Designing a nanobody against a Sphingomonas sigma-70 region 4 protein

The target is a sigma-70 region 4 domain-containing protein from an unclassified Sphingomonas, possibly a single domain of it.

Target sequence: MCNKISDTEALERIAAALESMPDWPRAVFVRHRFDDADYSTIAAELRISVKLVERHFATAMLHLHRAVFEDDQP

Starting nanobody, numbered sequentially along the chain: QVQLVESGGGLVQPGGSLRLSCAASGFSGSILKMGWYRQAPGKQRELVARFILVRGPDYADSVKGRFTISGDNAKNTVYLQMNSLKPEDTAVYYCNADGISYGGGLTISDYWGQGTQVTVSS

Predicted complex (target, then binder):
């Protein structure tokens, strides 16, 4: 059996990570990537700074990175 | 290199049907959003339908009830079943994919196909 994760497995891990990550990172990620909102729009909608929006997005990306790479088992 | 391959366009009479398909290949990552936009002569490109990971399908109001998007996320493929076609559906239909690329770290990537012509004419 190959040790590399499949495309199906990667998508399942990303979907699970989106479901399990903290609410603010998830909301920012979804608004930005799924809804095509830019950071300033998200900041206005959530009534937080653009810097905090960027921090939440980075946190979301960290969760996704961990989901894809850190659980790379045989 | 990433390629989006569209197929299924053509000429049909009003009331007819077409099925479009789009497959992404060469992508080193995961596609999270995939679907279709269209552009008629003299108009801006507009969303038609897209499939979003976890959320499912999202449709423009003008096509709800007539078009159905489906797909296989594992195969990076999306289909658009177009029923009850009208002359105003005439446009070039573009496949779009947005996702996470793993090359050189984790980055966000957005790709477009070359388009397929759909013509609805009596």
């Amino acid at each position: 059996m190959c040790n590399k994760i499949s495309d199906t497995e990667a998508l399942e891990r990303i979907a699970a990570a989106l479901e399990s990550m903290p609410d603010w990172p998830r909301a920012v990620f979804v608004r930005h990537r799924f809804d095509d909102a830019d950071y300033s729009t998200i900041a206005a909608e959530l009534r937080i700074s653009v810097k905090l929006v960027e921090r939440h997005f980075a946190t979301a990306m960290l969760h996704l990175h961990r989901a894809v790479f850190e659980d790379d088992q045989p | 290199q990433v390629q989006l391959v569209e197929s299924g366009g053509g000429l049909v009479q009003p009331g007819g049907s077409l099925r479009l398909s789009c497959a992404a290949s060469g992508f080193s990552g995961s596609i999270l959003k995939m679907g279709w936009y269209r552009q008629a002569p003299g108009k801006q490109r507009e969303l038609v339908a897209r499939f979003i990971l976890v959320r499912g399908p999202d449709y423009a109001d003008s096509v709800k009830g007539r078009f159905t998007i489906s797909g296989d996320n594992a195969k990076n493929t999306v289909y658009l079943q177009m029923n009850s076609l009208k002359p105003e559906d005439t446009a070039v239909y573009y496949c779009n994919a947005d996702g996470i690329s793993y090359g050189g770290g984790l980055t966000i990537s957005d790709y477009w196909g070359q388009g397929t012509q759909v013509t609805v004419s009596s």

Every structure and outcome here reflects how a prediction model sees the interface, and none comes from an experiment.

1. What happens when K33R exchanges one positive side chain for another in CDR1? The modelled interaction gets weaker. The binder's Lys33 forms a salt bridge with target Asp36, rests against target Phe34 and hydrogen-bonds to the backbone of target Arg33. Arginine keeps all of this and adds a hydrogen bond to the Phe34 backbone, so the contacts do not explain the loss. The starting design remains the parent, the best design so far.

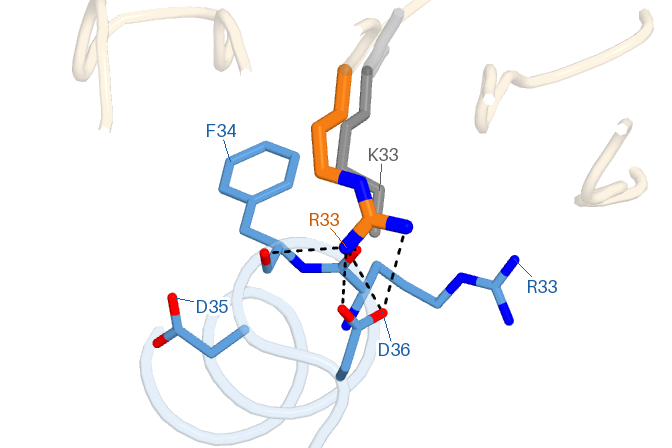
K33R beside target Arg33, Phe34, Asp35 and Asp36, with the old side chain gray, the new one orange and target residues blue. Each close-up shows one of several predicted models, with close polar atoms joined by dashes; the discussion ignores those that don't recur across predictions.

2. How does Y102N, in CDR3, compare with the parent? Predicted affinity is much lower. The binder's Tyr102 lies against Val68 and Phe69 on a target helix, whereas the asparagine mutant has no reliable docking arrangement. A small polar amide is probably a poor substitute for a broad ring on this hydrophobic surface.

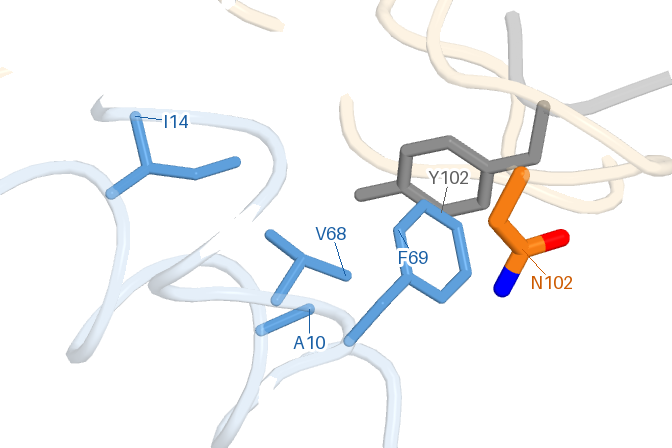
Y102N with target Ala10, Ile14, Val68 and Phe69.

3. What does removing a negative charge from CDR3 with D98T do? This mutant comes out ahead in the prediction and becomes the parent. The binder's Asp98 has a salt bridge with target Arg33, which threonine only grazes, but the binder's Asp110 now pairs with that arginine instead. The binder's Ser30 also gains a hydrogen bond to the backbone of target Asp7, and its Tyr102 packs against the same residue, while its Leu32 loosens from target Ile14 and Phe34. The benefit may come from this wider rearrangement, in which the target's charge still finds a partner.

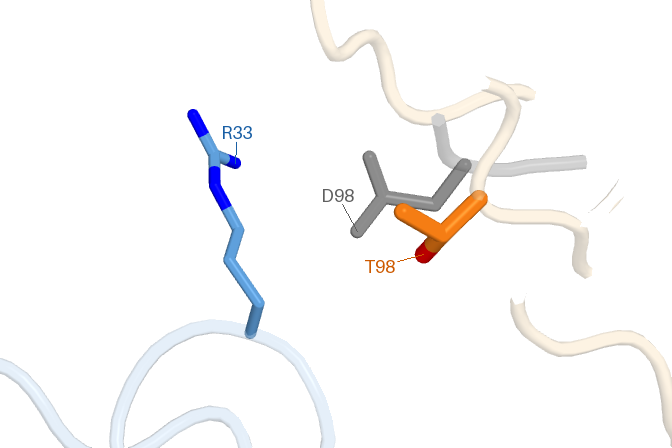
D98T next to target Arg33.

4. Suppose L32W puts a larger side chain into CDR1: what follows? The mutant is expected to be a far weaker binder. In the parent, the binder's Leu32 makes only light contact with target Leu11, Ile14, Phe29 and Phe34. With tryptophan, the model cannot settle on a complex. Light contact need not mean spare room, and the rigid indole may not fit among these hydrophobic side chains.

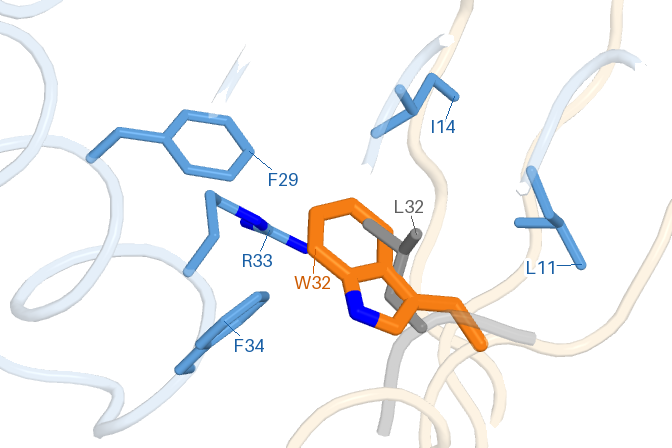
L32W among target Leu11, Ile14, Phe29, Arg33 and Phe34.

5. What about L32V/R55E, a smaller side chain in CDR1 together with a charge reversal in CDR2? It falls far behind in the prediction, with no dependable placement on the target. Valine has less reach than the binder's Leu32 toward target Leu11, Ile14, Phe29 and Phe34. Glutamate replaces the binder's Arg55, the salt-bridge partner of target Asp35, with a like charge. Either mutation could be responsible, and the pair cannot tell us which.

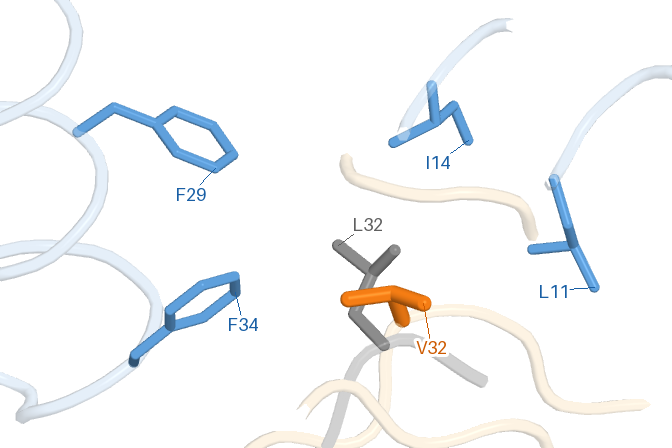
The L32V mutation with target Leu11, Ile14, Phe29 and Phe34.

6. How does the same leucine-to-tryptophan exchange fare in CDR3, as L106W? The modelled interaction gets stronger, and the mutation is carried forward. The binder's Leu106 lies along a target helix, against Met61, Leu64, His65, Val68 and Phe69. Tryptophan keeps these neighbors and adds a hydrogen bond to the Met61 backbone, so this patch appears to suit a broad ring with a hydrogen-bond donor. Elsewhere, the binder's Leu32 settles against target Ile14, Phe29 and Phe34, although its Ser30 lets go of target Asp7 and its Tyr102 leaves target Asp7 and Ala10.

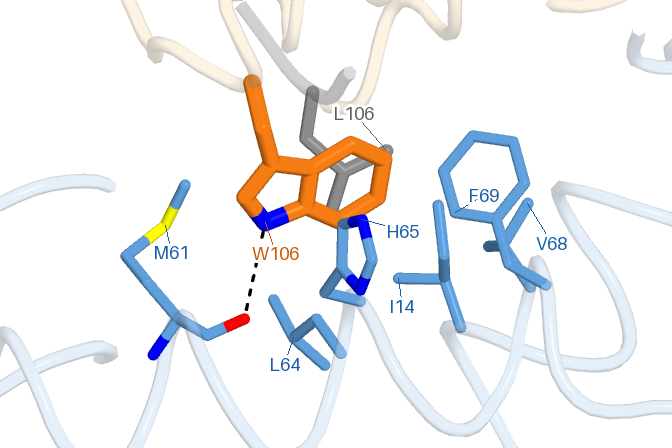
L106W with target Ile14, Met61, Leu64, His65, Val68 and Phe69.

7. Where does S30L/I108P, which changes both CDR1 and CDR3, leave the design? Predicted affinity is higher, making this the new parent. The binder's Ser30 touches target Leu11, and leucine extends that contact to Asp7 and Ala10 on the same helix. The binder's Ile108 packs against target Phe29, Arg33, Phe57 and Met61, with a backbone hydrogen bond to Arg33. Proline retains only the packing on Arg33 and Phe57, but the backbones of the binder's Gly99 and Ser109 now hydrogen-bond to that arginine. Wider hydrophobic coverage and a stiffer loop are both plausible reasons, and neither mutation can be credited alone.

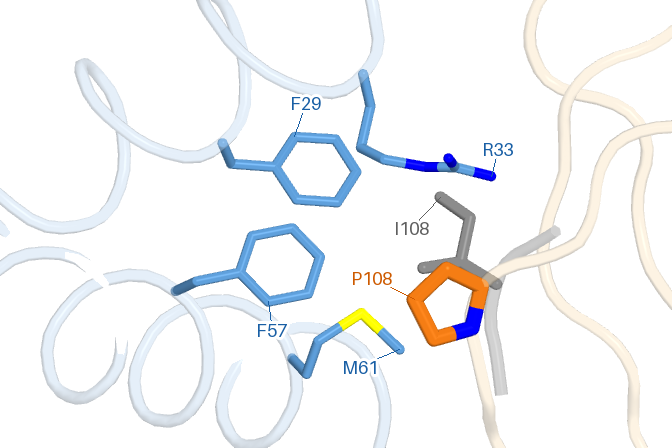
The I108P mutation with target Phe29, Arg33, Phe57 and Met61.

8. What comes of adding a side chain to CDR3 with G99N? The modelled interaction gets much weaker. The binder's Gly99 hydrogen-bonds to target Arg33 through its backbone, and the asparagine mutant yields no trustworthy complex. Glycine fits tight spaces and adopts backbone angles that are difficult for other residues, and either property may be needed here.

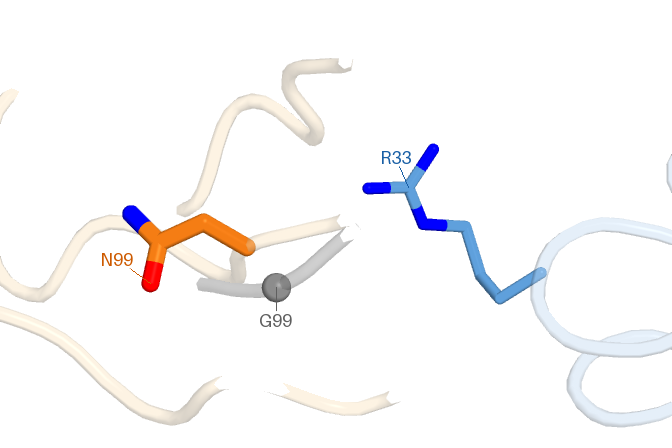
G99N near target Arg33, with the mutant overlaid on the parent's pose.

9. How do the neighboring CDR2 mutations V54A/R55N play out? The pair is expected to make a much weaker binder, and its position on the target is uncertain. In the parent, the binder's Val54 sits against target Ala15 and its Arg55 pairs with target Asp35. Alanine offers less hydrophobic surface, and neutral asparagine cannot form a salt bridge. Both could matter, but their effects are not separated.

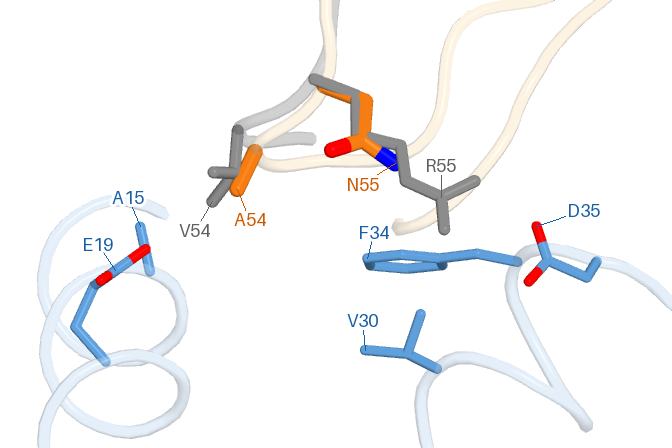
V54A/R55N with target Ala15, Glu19, Val30, Phe34 and Asp35, the mutant overlaid on the parent's pose.

10. What is the effect of removing a methyl group from CDR3 with T107S? Predicted affinity is essentially unchanged, and the parent stays. The binder's Thr107 just brushes target Met61, and serine does the same. The methyl group seems to contribute little to the interface.

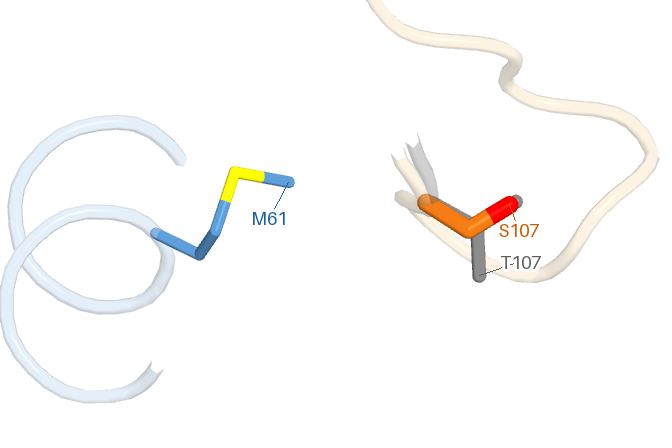
T107S beside target Met61.

11. How does a small hydrophobic residue do in CDR3, with Y102V? It comes out far behind in the prediction. The binder's Tyr102 packs against target Phe69 in this parent, while the valine mutant cannot be placed with confidence. Asparagine and valine differ in polarity but are both short and lack a ring, which suggests that the position needs tyrosine's reach or its aromatic face.

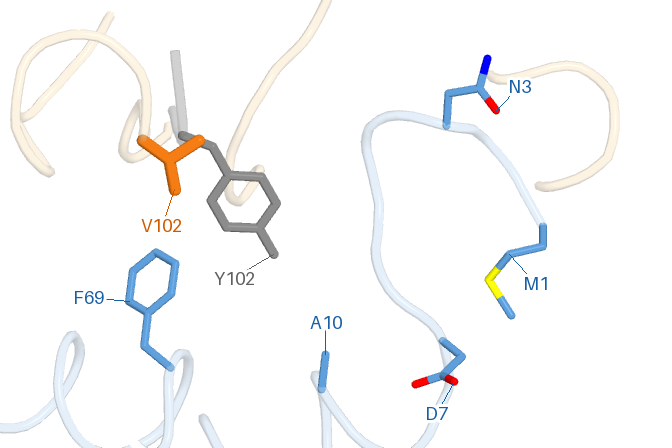
Y102V with target Met1, Asn3, Asp7, Ala10 and Phe69.

12. What happens when L32R brings a positive charge into CDR1? Predicted affinity drops sharply. The binder's Leu32 is nestled against target Ile14, Phe29 and Phe34, and with arginine no convincing complex emerges. These nonpolar neighbors offer nothing to balance a charge, so burying the long side chain is likely to be costly.

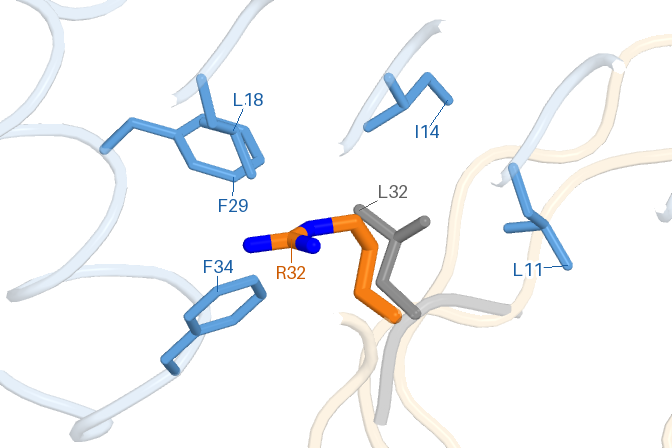
L32R with target Leu11, Ile14, Leu18, Phe29 and Phe34, the mutant overlaid on the parent's pose.

13. What if W106L restores the original CDR3 residue in the present parent? The modelled interaction becomes much weaker. Leucine still touches target Leu64, His65 and Phe69, but gives up tryptophan's packing on Met61 and Val68 and its hydrogen bond to the Met61 backbone. The binder's framework residue Ala74 also loses contact with target Asp7 and Thr8. Tryptophan is thus favored in both backgrounds, and the parent keeps it.

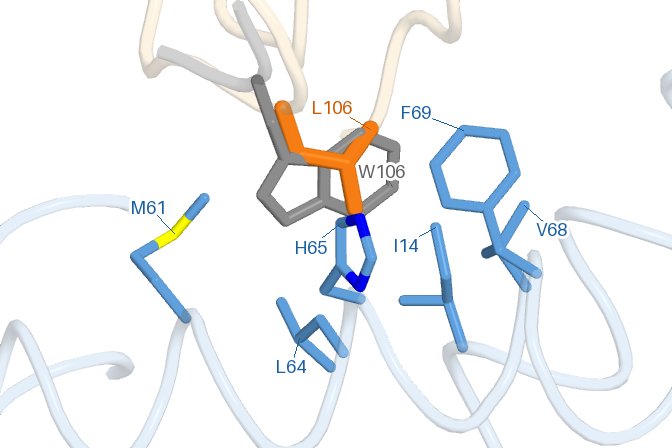
W106L with target Ile14, Met61, Leu64, His65, Val68 and Phe69.

14. How does L32Y, a ring bearing a hydroxyl in CDR1, measure up? This mutant is expected to be a far weaker binder. Tyrosine hydrogen-bonds to target Arg33 and packs against it and Phe34, but lacks leucine's contacts with target Ile14 and Phe29. The binder's Arg55 gains contact with target Phe34 as its Lys33 loses it, and its Ala74 leaves target Asp7. Taken with tryptophan and arginine, this suggests that a compact hydrophobic fit matters more at position 32 than extra bulk or a new hydrogen bond.

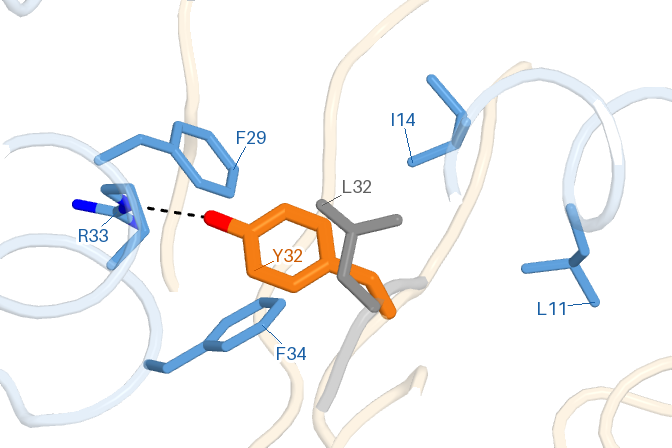
L32Y among target Leu11, Ile14, Phe29, Arg33 and Phe34.

15. What does a longer polar side chain do in CDR3, with T107Q? The mutant is about level with the parent in the prediction and is not adopted. Glutamine, like the binder's Thr107, only skims target Met61. Since shortening and lengthening both make little difference, this position appears tolerant, at least of neutral polar residues.

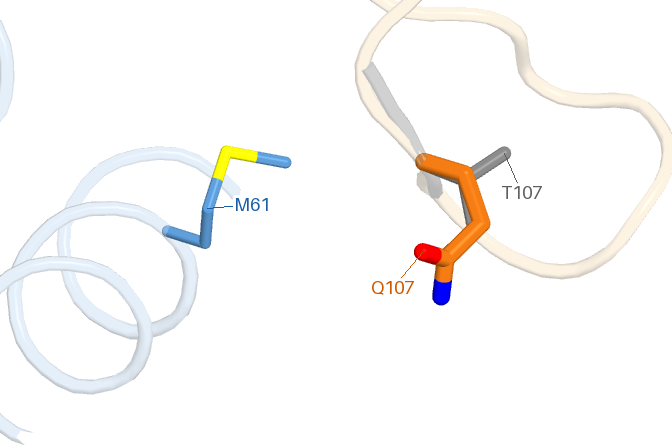
T107Q beside target Met61.

16. What is the result of K33I, which makes a charged CDR1 position hydrophobic? Predicted affinity is far lower, and the model finds no reliable way to dock the mutant. The binder's Lys33 pairs with target Asp36, packs against target Phe34 and hydrogen-bonds to the backbones of target Arg33 and Phe34. An isoleucine side chain can supply neither the charge nor the hydrogen bonds. Charge is probably not the whole story, since arginine also trails lysine in the prediction.

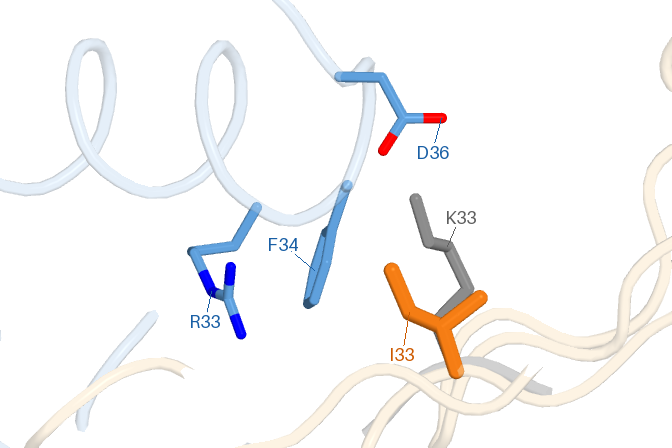
K33I with target Arg33, Phe34 and Asp36, the mutant overlaid on the parent's pose.

17. How does S28N/R55D fare, with one mutation in CDR1 and one in CDR2? It lands far behind in the prediction, and the nanobody docks differently. Neither serine nor asparagine at binder position 28 makes a lasting target contact. At position 55, the salt bridge to target Asp35 is gone and the new aspartate lies against target Phe69. Repulsion from Asp35 is a plausible cause. Every mutant lacking the binder's Arg55 fares badly, though each also carries another mutation.

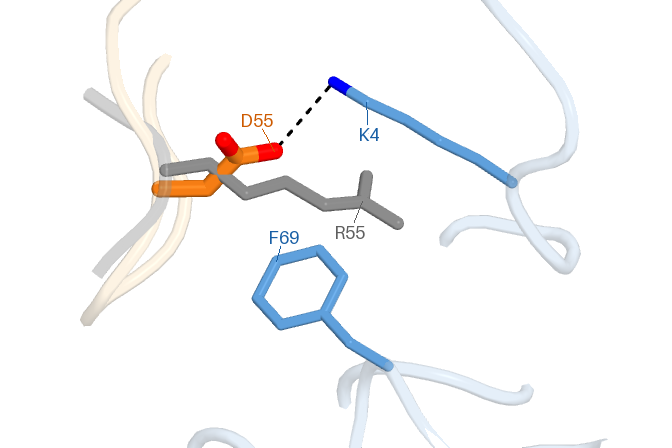
The R55D mutation with target Lys4 and Phe69, the parent overlaid on the mutant's pose.

18. What does a branched hydrophobic residue bring to CDR3, with G99I? The modelled interaction is much weaker. The backbone hydrogen bond from the binder's Gly99 to target Arg33 disappears, isoleucine makes no consistent target contact, and the nanobody takes up another orientation. With polar and hydrophobic replacements both disfavored, glycine's small size or backbone freedom is the likely requirement.

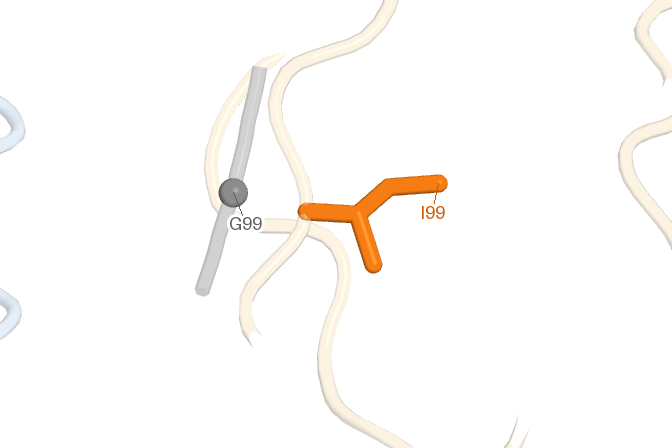
G99I, with the parent overlaid on the mutant's pose and no target residue close enough to be drawn.

The best design overall is mutant 7, which differs from the start by S30L/D98T/L106W/I108P. Its interface is predicted with confidence, and it is expected to be a much stronger binder than the starting nanobody.

Final sequence: QVQLVESGGGLVQPGGSLRLSCAASGFSGLILKMGWYRQAPGKQRELVARFILVRGPDYADSVKGRFTISGDNAKNTVYLQMNSLKPEDTAVYYCNATGISYGGGWTPSDYWGQGTQVTVSS

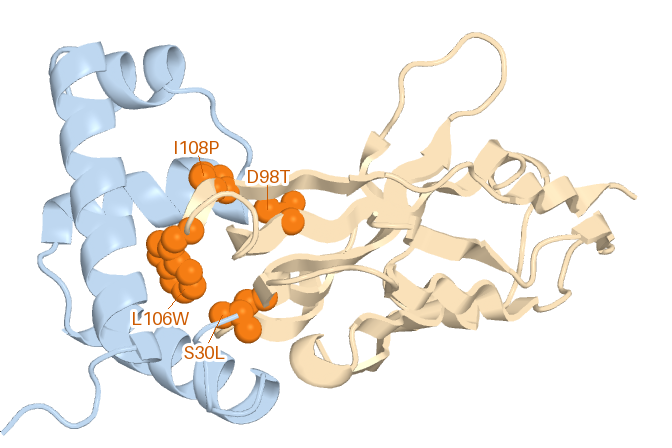
The whole final complex, with the target pale blue, the binder pale orange and the side chains that differ from the start as orange spheres.

What, then, does this target want from a binder? The predictions favor well-fitted hydrophobic side chains on its helices. The binder needs a broad ring at Trp106 along the target surface from Met61 to Phe69, another at Tyr102 against target Phe69, and a compact aliphatic Leu32 against target Ile14, Phe29 and Phe34. Leu30, on the helix bearing target Leu11, and Pro108, by target Arg33 and Phe57, are favored as a pair. The binder's Ile52, Leu53 and Val54 add packing on target Phe34, Leu11, Ile14 and Ala15, though none is tested alone.

The predictions also favor partners for the target's charges. Target Asp36, in a loop, meets the binder's Lys33 and Arg50 along with a hydrogen bond from framework Tyr37, and target Asp35 meets the binder's Arg55. Target Arg33 is held by the binder's Asp110 and the backbones of its Gly99 and Ser109, with threonine preferred to aspartate at position 98.

The changes to avoid in the binder, according to the models, are bulky or charged residues at 32, short ones at 102, leucine at 106, and replacement of Gly99 or Lys33. Losing the positive charge at 55 is probably unwise too. Position 107 offers some freedom, with threonine, serine and glutamine predicted to serve about equally well.